# A helical minibinder against streptococcal guanine deaminase

The target is guanine deaminase from Streptococcus, or possibly one domain of it.

Target sequence: MDNEYMQKAIEEAYEGIKKGDGGPFGAVVVKDGKIIASGHNMVLAHHDPTAHGEVTAIRAACQMLSTYDLSGTSLFTTGEPCPMCLAACLWANIDKVYYGCTIADNAMIGFRDQRFDELMGGRKNLPEDYLVQLGHDDCLKLFKDYQNMQHNLY

Starting design: SRRAELSALIRRLVGQMDAVQRKFDVEDRKADALMAQWRAVPDKGSPEAMSLAMQTIAVLQKEQRLQHRHMKLFYRALAAKEERDQ

Modelled complex:
């Protein structure tokens, strides 16, 4: 059940890198056991540095429900959200966030948001059960496939 | 031929990716060094810590530009490879 949602986020990420829309990041918003919206990184496609998978999925969910308030939802994302995306989740009142790859994993593929997180004071004061890791191995495979797509050019 | 043209394009784009990656690695090492110095300052509100943070932010902005450039080159090369190999 929870793995099903992360698998859909991974599928979104694969679709995004297949199209060249941005980095290998996807997310889904879940309400009442149903995926109500999904999104992937659109930074390149939209020329929008804020169009991360999480932000894209949140925007889609708000449109689907005709509200800015996503209370009662969970977000599943393939990479640990950067400080911007985490704040977006908080602004949207998302109840819980699940992520696969860590910020360190993101850095390994060139997405170096760890330093932003540290300079902003980190996230140590968040409740331990708000931001929970799930599906790391499957999300790490996505990142390795992205790397292999680059290595296969040589 | 078209295949030869695409192969030459891929080689050129990959060369550009490598050049961008080398510049990124230089900035990445600078950012790591600045962060290490920043972590070592006991008072994060001090002028020294603030100066290190500002320098780090400037380097991270360069890193982001380089990373985006690398990603654009990558997708262009990937598209060329997919066309060539059809």

All structures and binding effects described here are computed predictions, and none is an experimental measurement.

The 86-residue binder lays two helices against the target. Its D28, D32 and E63 form salt bridges in the region of target R112 and R115, while its M35 and W38 rest on target E118 and L119. Binder M71 and Y75 meet the surface around target L44, and binder V14, M17 and F74 gather around target L153. Each trial alters the working design, the best variant so far, and is compared with it.

## Trial 1: E63R and Y75W

On the binder's second helix, E63 pairs with target R115. Y75 lies against target I17, G20 and L44 and hydrogen-bonds to the backbone of G22. Predicted affinity falls with these swaps, and neither is kept.

R63 puts a positive charge beside target R115. W75 retains the packing and reaches target M149, but loses the hydrogen bond. Either repulsion or the missing bond could be responsible.

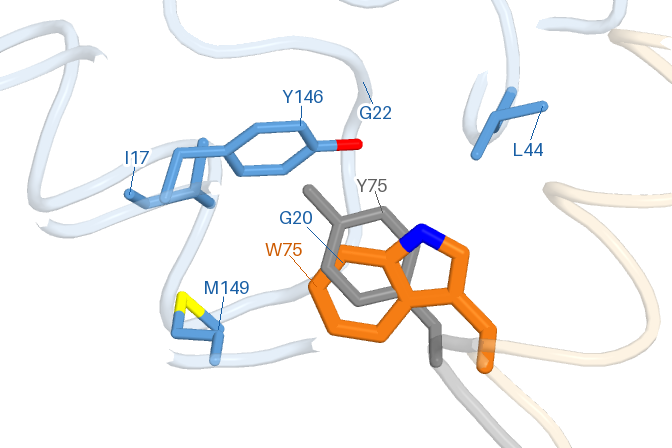
Y75W near target I17, G20, G22 and L44, with the old side chain gray, the new one orange and target residues blue. Throughout, dashed lines are the polar contacts of just the one model drawn; the text follows the consensus of the predictions, so the two can differ.

## Trial 2: L60W and H68L

Also on the second helix, L60 rests on target R115 and F116, while H68 grazes target V43 and L44. The pair underperforms in silico and is dropped.

W60 trades target F116 for L119, and L68 remains marginal. Farther away, binder D18 loses contact with target Y154, so the bulky indole may be shifting the binder.

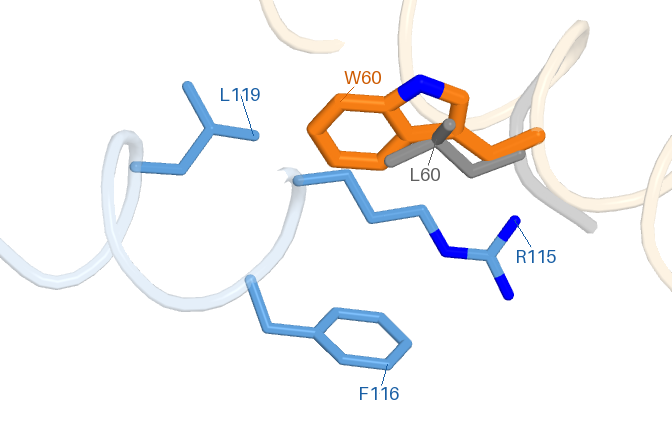
L60W beside target R115, F116 and L119.

## Trial 3: L60W

Here the leucine against target R115 and F116 becomes tryptophan with no accompanying swap. The predicted effect is negative, so leucine stays.

The variant cannot be placed reliably, which leaves crowding as a conjecture. The tryptophan is nevertheless enough to cause a predicted loss.

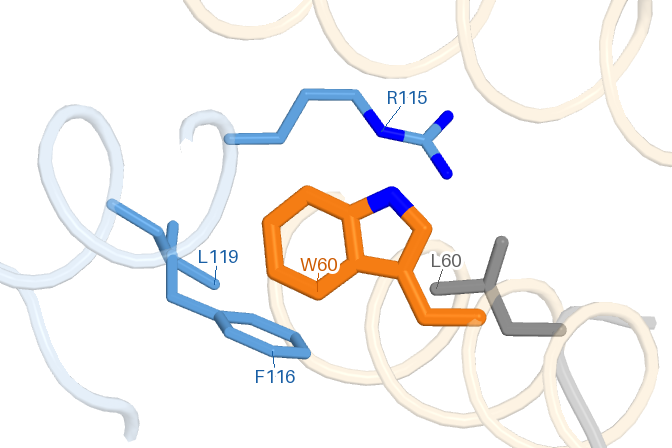
L60W with target R115, F116 and L119.

## Trial 4: L60F and Y75W

Phenylalanine replaces the leucine on target R115 and F116, and tryptophan replaces the tyrosine bonded to target G22. Predicted affinity falls sharply, and both are discarded.

The modelled arrangement is too uncertain to interpret. Both side chains grow, but their shares of the loss cannot be separated.

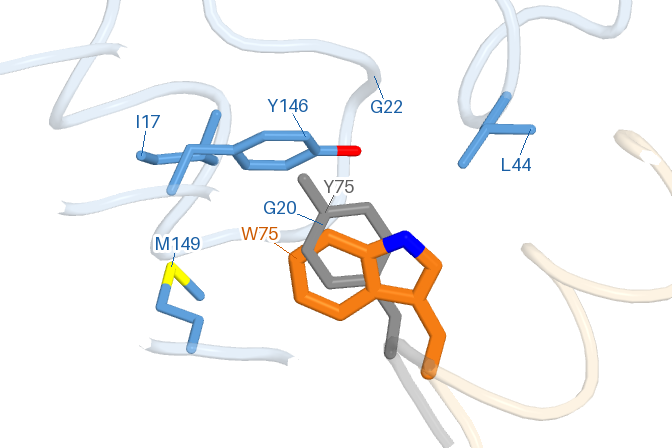
Y75W among target I17, G20, G22 and L44.

## Trial 5: F24P and L60I

F24, on the binder's first helix, brushes target G110 and R112, and L60 contacts target R115 and F116. The swaps are predicted to be harmless, but bring no gain and are not adopted.

I60 keeps both of leucine's partners, as suits a side chain of equal size. Binder P24 makes no lasting contact. Proline usually strains a helix, although no net cost appears here.

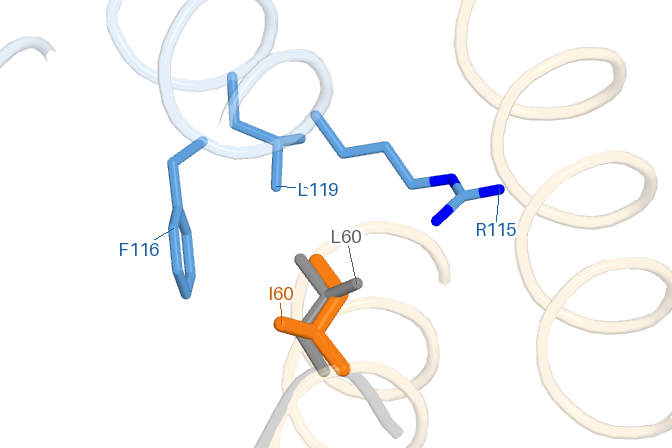
L60I against target R115, F116 and L119.

## Trial 6: M17V and L60V

Valines replace first-helix M17, which touches target L153, and L60, next to target R115 and F116. Predicted affinity hardly moves, and the working design stands.

V17 only skims target Y154, while V60 retains target F116. Leucine's full bulk seems unnecessary at position 60.

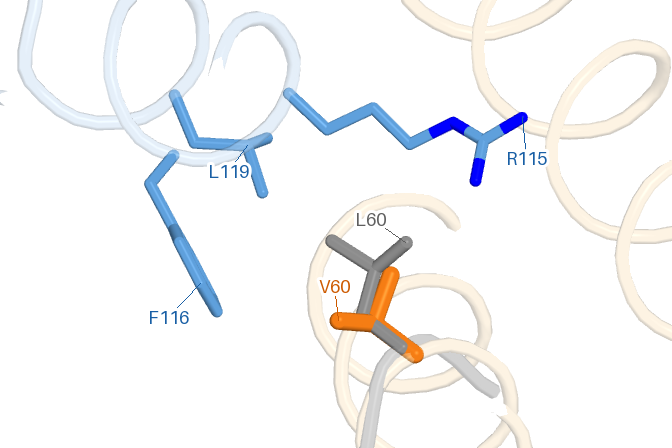
L60V near target R115, F116 and L119.

## Trial 7: D32N and M71I

First-helix D32 forms salt bridges with target R112 and R115, and second-helix M71 sits on target L44 and F111. The computed effect is neutral, and neither swap is retained.

N32 hydrogen-bonds to target R115, and I71 keeps both nonpolar partners. Each appears to preserve enough of the old role.

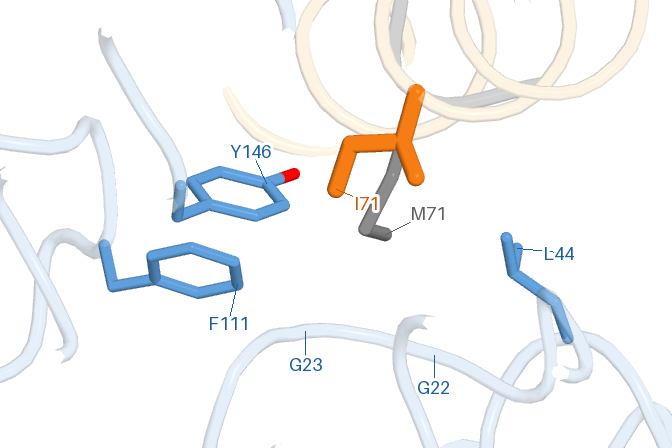
M71I with target G22, G23, L44 and F111.

## Trial 8: H68Y

Binder H68 makes only glancing contact with target V43 and L44. With tyrosine there, predicted affinity rises, and H68Y enters the working design.

The larger ring settles onto both residues, probably covering nonpolar surface that histidine leaves exposed. Elsewhere, binder A31 meets target R115, and binder Q67 hydrogen-bonds to the backbone of target I109.

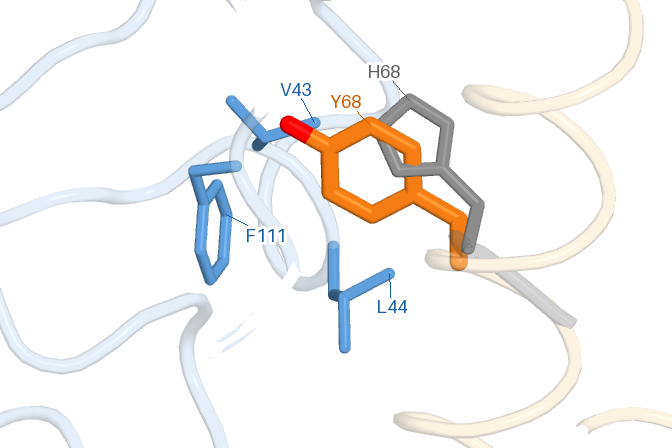
H68Y beside target V43, L44 and F111.

## Trial 9: I10V and L60D

First-helix I10 lies just within reach of target L153, and L60 leans on target R115 and F116. The combination outperforms the working design in silico, and both swaps are carried forward.

V10 remains peripheral, whereas D60 forms a salt bridge with target R115. A small acid plausibly suits this arginine better than a hydrocarbon or a large ring does, though neither swap is tested alone.

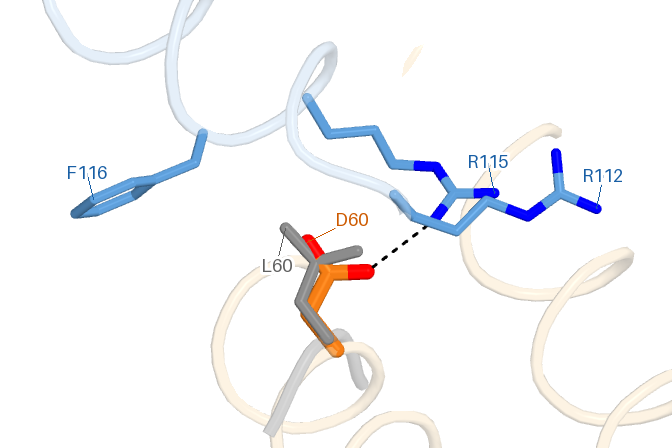
L60D among target R112, R115 and F116.

## Trial 10: Y75W and A77V

Binder Y75 spans target I17, G20 and L44 and bonds to G22, while nearby A77 touches target L153. The pair is computed to be strongly unfavorable and is rejected.

W75 holds only target G20, and V77 still meets L153. Binder V14 and D18 both lose target Y154, suggesting that a poor local fit disturbs the other helix.

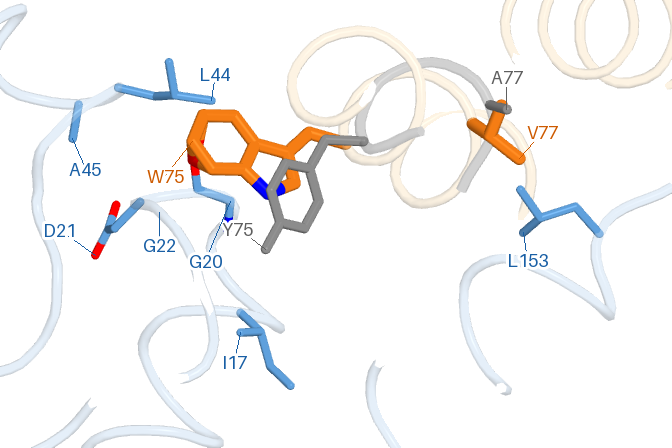
Y75W and A77V with target I17, G20, G22, L44 and L153.

## Trial 11: D18K and Q67H

First-helix D18 touches and hydrogen-bonds to target Y154. Second-helix Q67 lies on target G110 and bonds to the backbone of I109. Predicted binding is about the same, so the working design is unchanged.

Both hydrogen bonds disappear, but K18 still contacts target Y154, and H67 covers target G110 and F111. The added packing may offset the losses.

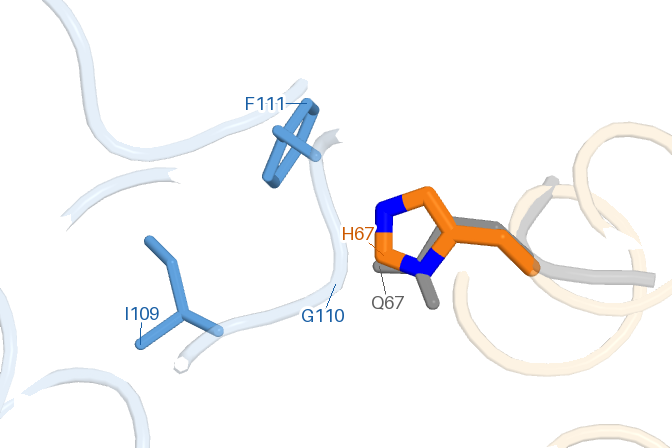
Q67H beside target I109, G110 and F111.

## Trial 12: Q67N

This swap shortens the binder amide that reaches target I109 and G110. It is predicted to make little difference and is not kept.

N67 stays on target G110 and bonds to that residue's backbone instead, apparently an even exchange.

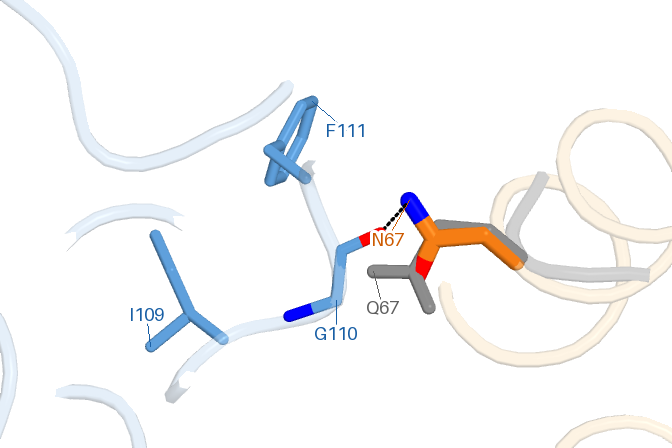
Q67N near target I109, G110 and F111.

## Trial 13: Y75Q

Glutamine replaces the binder ring that contacts target I17, G20 and L44 and bonds to G22. The predicted effect is negative, and tyrosine remains.

Q75 retains only target G20. A flexible amide seems unable to reproduce tyrosine's broad face and precisely placed hydroxyl.

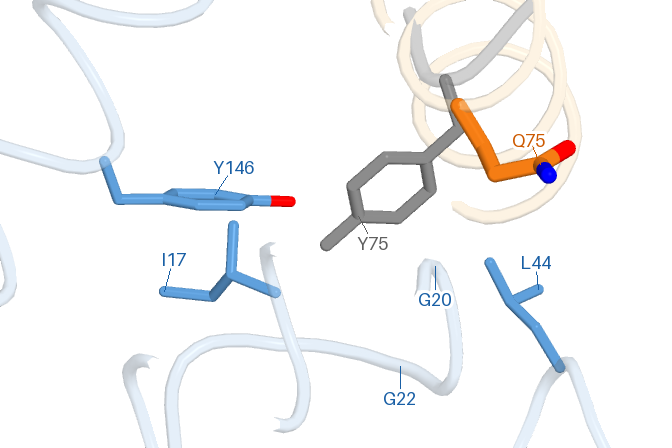
Y75Q among target I17, G20, G22 and L44.

## Trial 14: D32E and H70L

In the working design, D32 pairs with target R115, and second-helix H70 grazes target Q150. Predicted affinity holds level, and both swaps are set aside.

E32 preserves the salt bridge, while L70 finds no stable partner. The long arginine side chain can probably accommodate either acid.

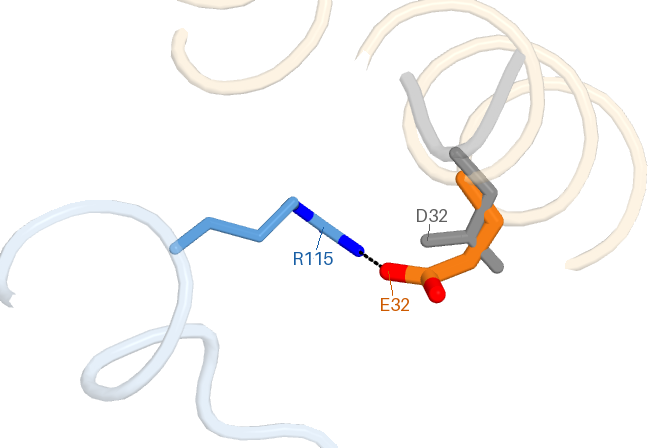
D32E next to target R115.

## Trial 15: E63L and Y75S

Binder E63 now bridges target R112 and R115, and Y75 occupies its site among target I17, G20, G22 and L44. Together the swaps are predicted to be harmful and are dropped.

L63 touches target R112 but cannot pair with its charge, and S75 scarcely reaches target G20. Lost salt bridges, packing and hydrogen bonding may all contribute.

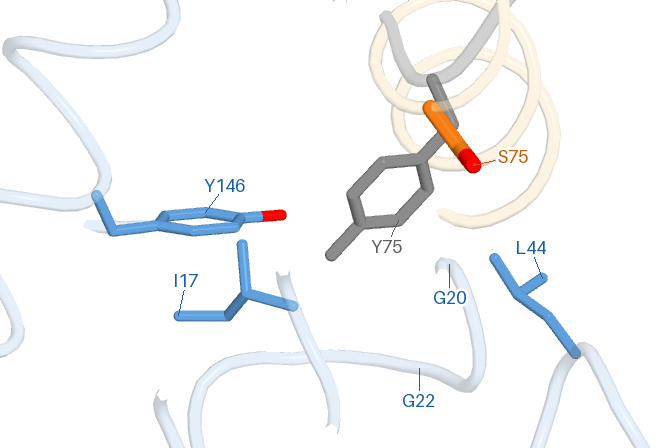
Y75S with target I17, G20, G22 and L44.

## Trial 16: Y68I and K72D

Binder Y68 covers target V43 and L44, and K72, a helical turn away, also touches L44. The variant performs much like the working design in silico and does not replace it.

I68 keeps target V43, D72 only brushes L44, and binder L78 gains target L153. That gain may compensate, but the contacts do not clearly explain the tie.

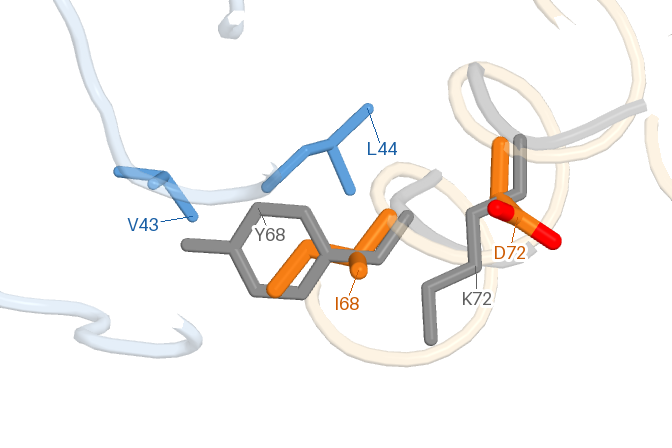
Y68I and K72D beside target V43 and L44.

## Trial 17: A31G and Q67V

First-helix A31 rests on target R115, while Q67 contacts target G110 and bonds to the I109 backbone. The predicted effect is positive, and both swaps join the working design.

G31 hardly touches target R115. V67 gives up the hydrogen bond but lies against target G110 and F111. Binder Y68 also reaches F111, binder D32 gains a salt bridge to target R112, and binder L78 meets target L153. Closer nonpolar packing, more room near the arginines, or both could account for the gain.

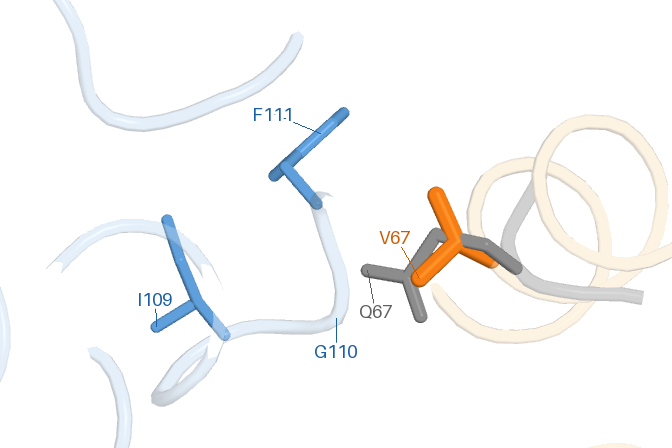
Q67V against target I109, G110 and F111.

## Trial 18: M71F

Binder M71 now fits among target G22, G23, L44 and F111. Phenylalanine is computed to be unfavorable, so methionine stays.

The ring adds target P24, I109 and Y146 but loses L44. Since isoleucine keeps L44 and is tolerated in trial 7, a rigid ring may simply be the wrong shape, however many neighbors it touches.

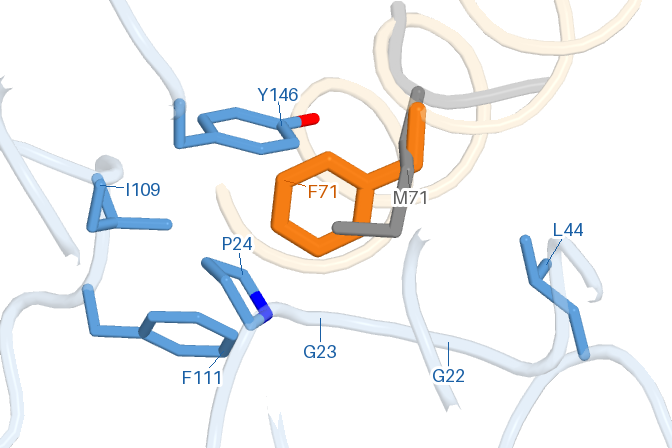
M71F among target G22, G23, P24, L44, I109, F111 and Y146.

## Trial 19: G31Y

Tyrosine replaces the binder glycine that sits at the fringe of target R115. Predicted affinity falls steeply, and glycine is retained.

Y31 contacts target R115 and bonds to its backbone. However, binder D28 loses its backbone hydrogen bond with R115, binder D32 loses its salt bridge to it, and binder F24 leaves target G110. The ring likely displaces interactions worth more than its own.

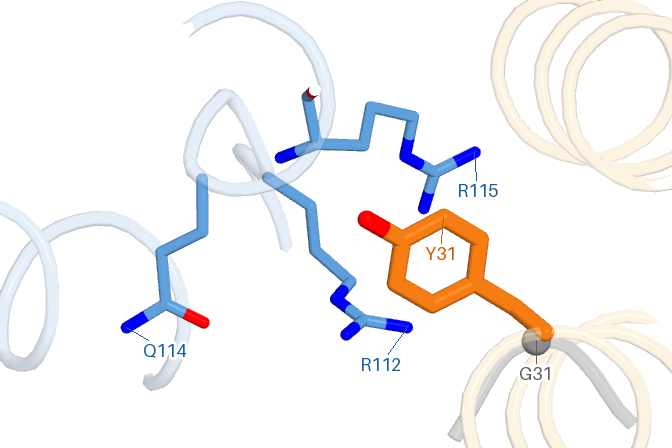
G31Y near target R112, Q114 and R115.

## The resulting design

The best design overall carries I10V, A31G, L60D, Q67V and H68Y. It far outperforms the start in silico, and its interface is modelled with confidence.

Final sequence: SRRAELSALVRRLVGQMDAVQRKFDVEDRKGDALMAQWRAVPDKGSPEAMSLAMQTIAVDQKEQRLVYRHMKLFYRALAAKEERDQ

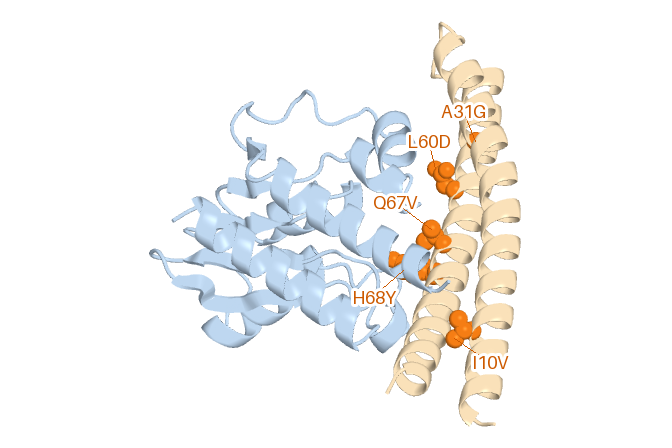
The whole final complex, with the target pale blue, the binder pale orange and side chains that differ from the start as orange spheres.

## What this target wants from a binder

The predictions favor a cluster of acids facing target R112 and R115, supplied by binder D28, D32, D60 and E63. Position 32 also tolerates asparagine or glutamate, and position 31 does best when small. Alongside, binder M35 and W38 cover target E118 and L119, and binder R39 pairs with E118, though these positions are never varied.

Around target V43, L44 and F111, the predictions favor well-fitted, largely nonpolar side chains: binder V67 (tested together with G31), Y68 and M71, with isoleucine tolerated at 68 and 71 in paired swaps. Binder Y75 combines packing with a hydrogen bond to the backbone of target G22, and every variant that replaces it underperforms in silico. Binder V14, M17, F74, A77 and L78 complete the modelled interface around target L153.

The predictions weigh against large aromatic residues at binder positions 31, 60 and 71. Removing the acid at 63 is also suspect, although it is only tested alongside swaps at 75. Added contacts do not guarantee a predicted gain when they come at the expense of existing ones.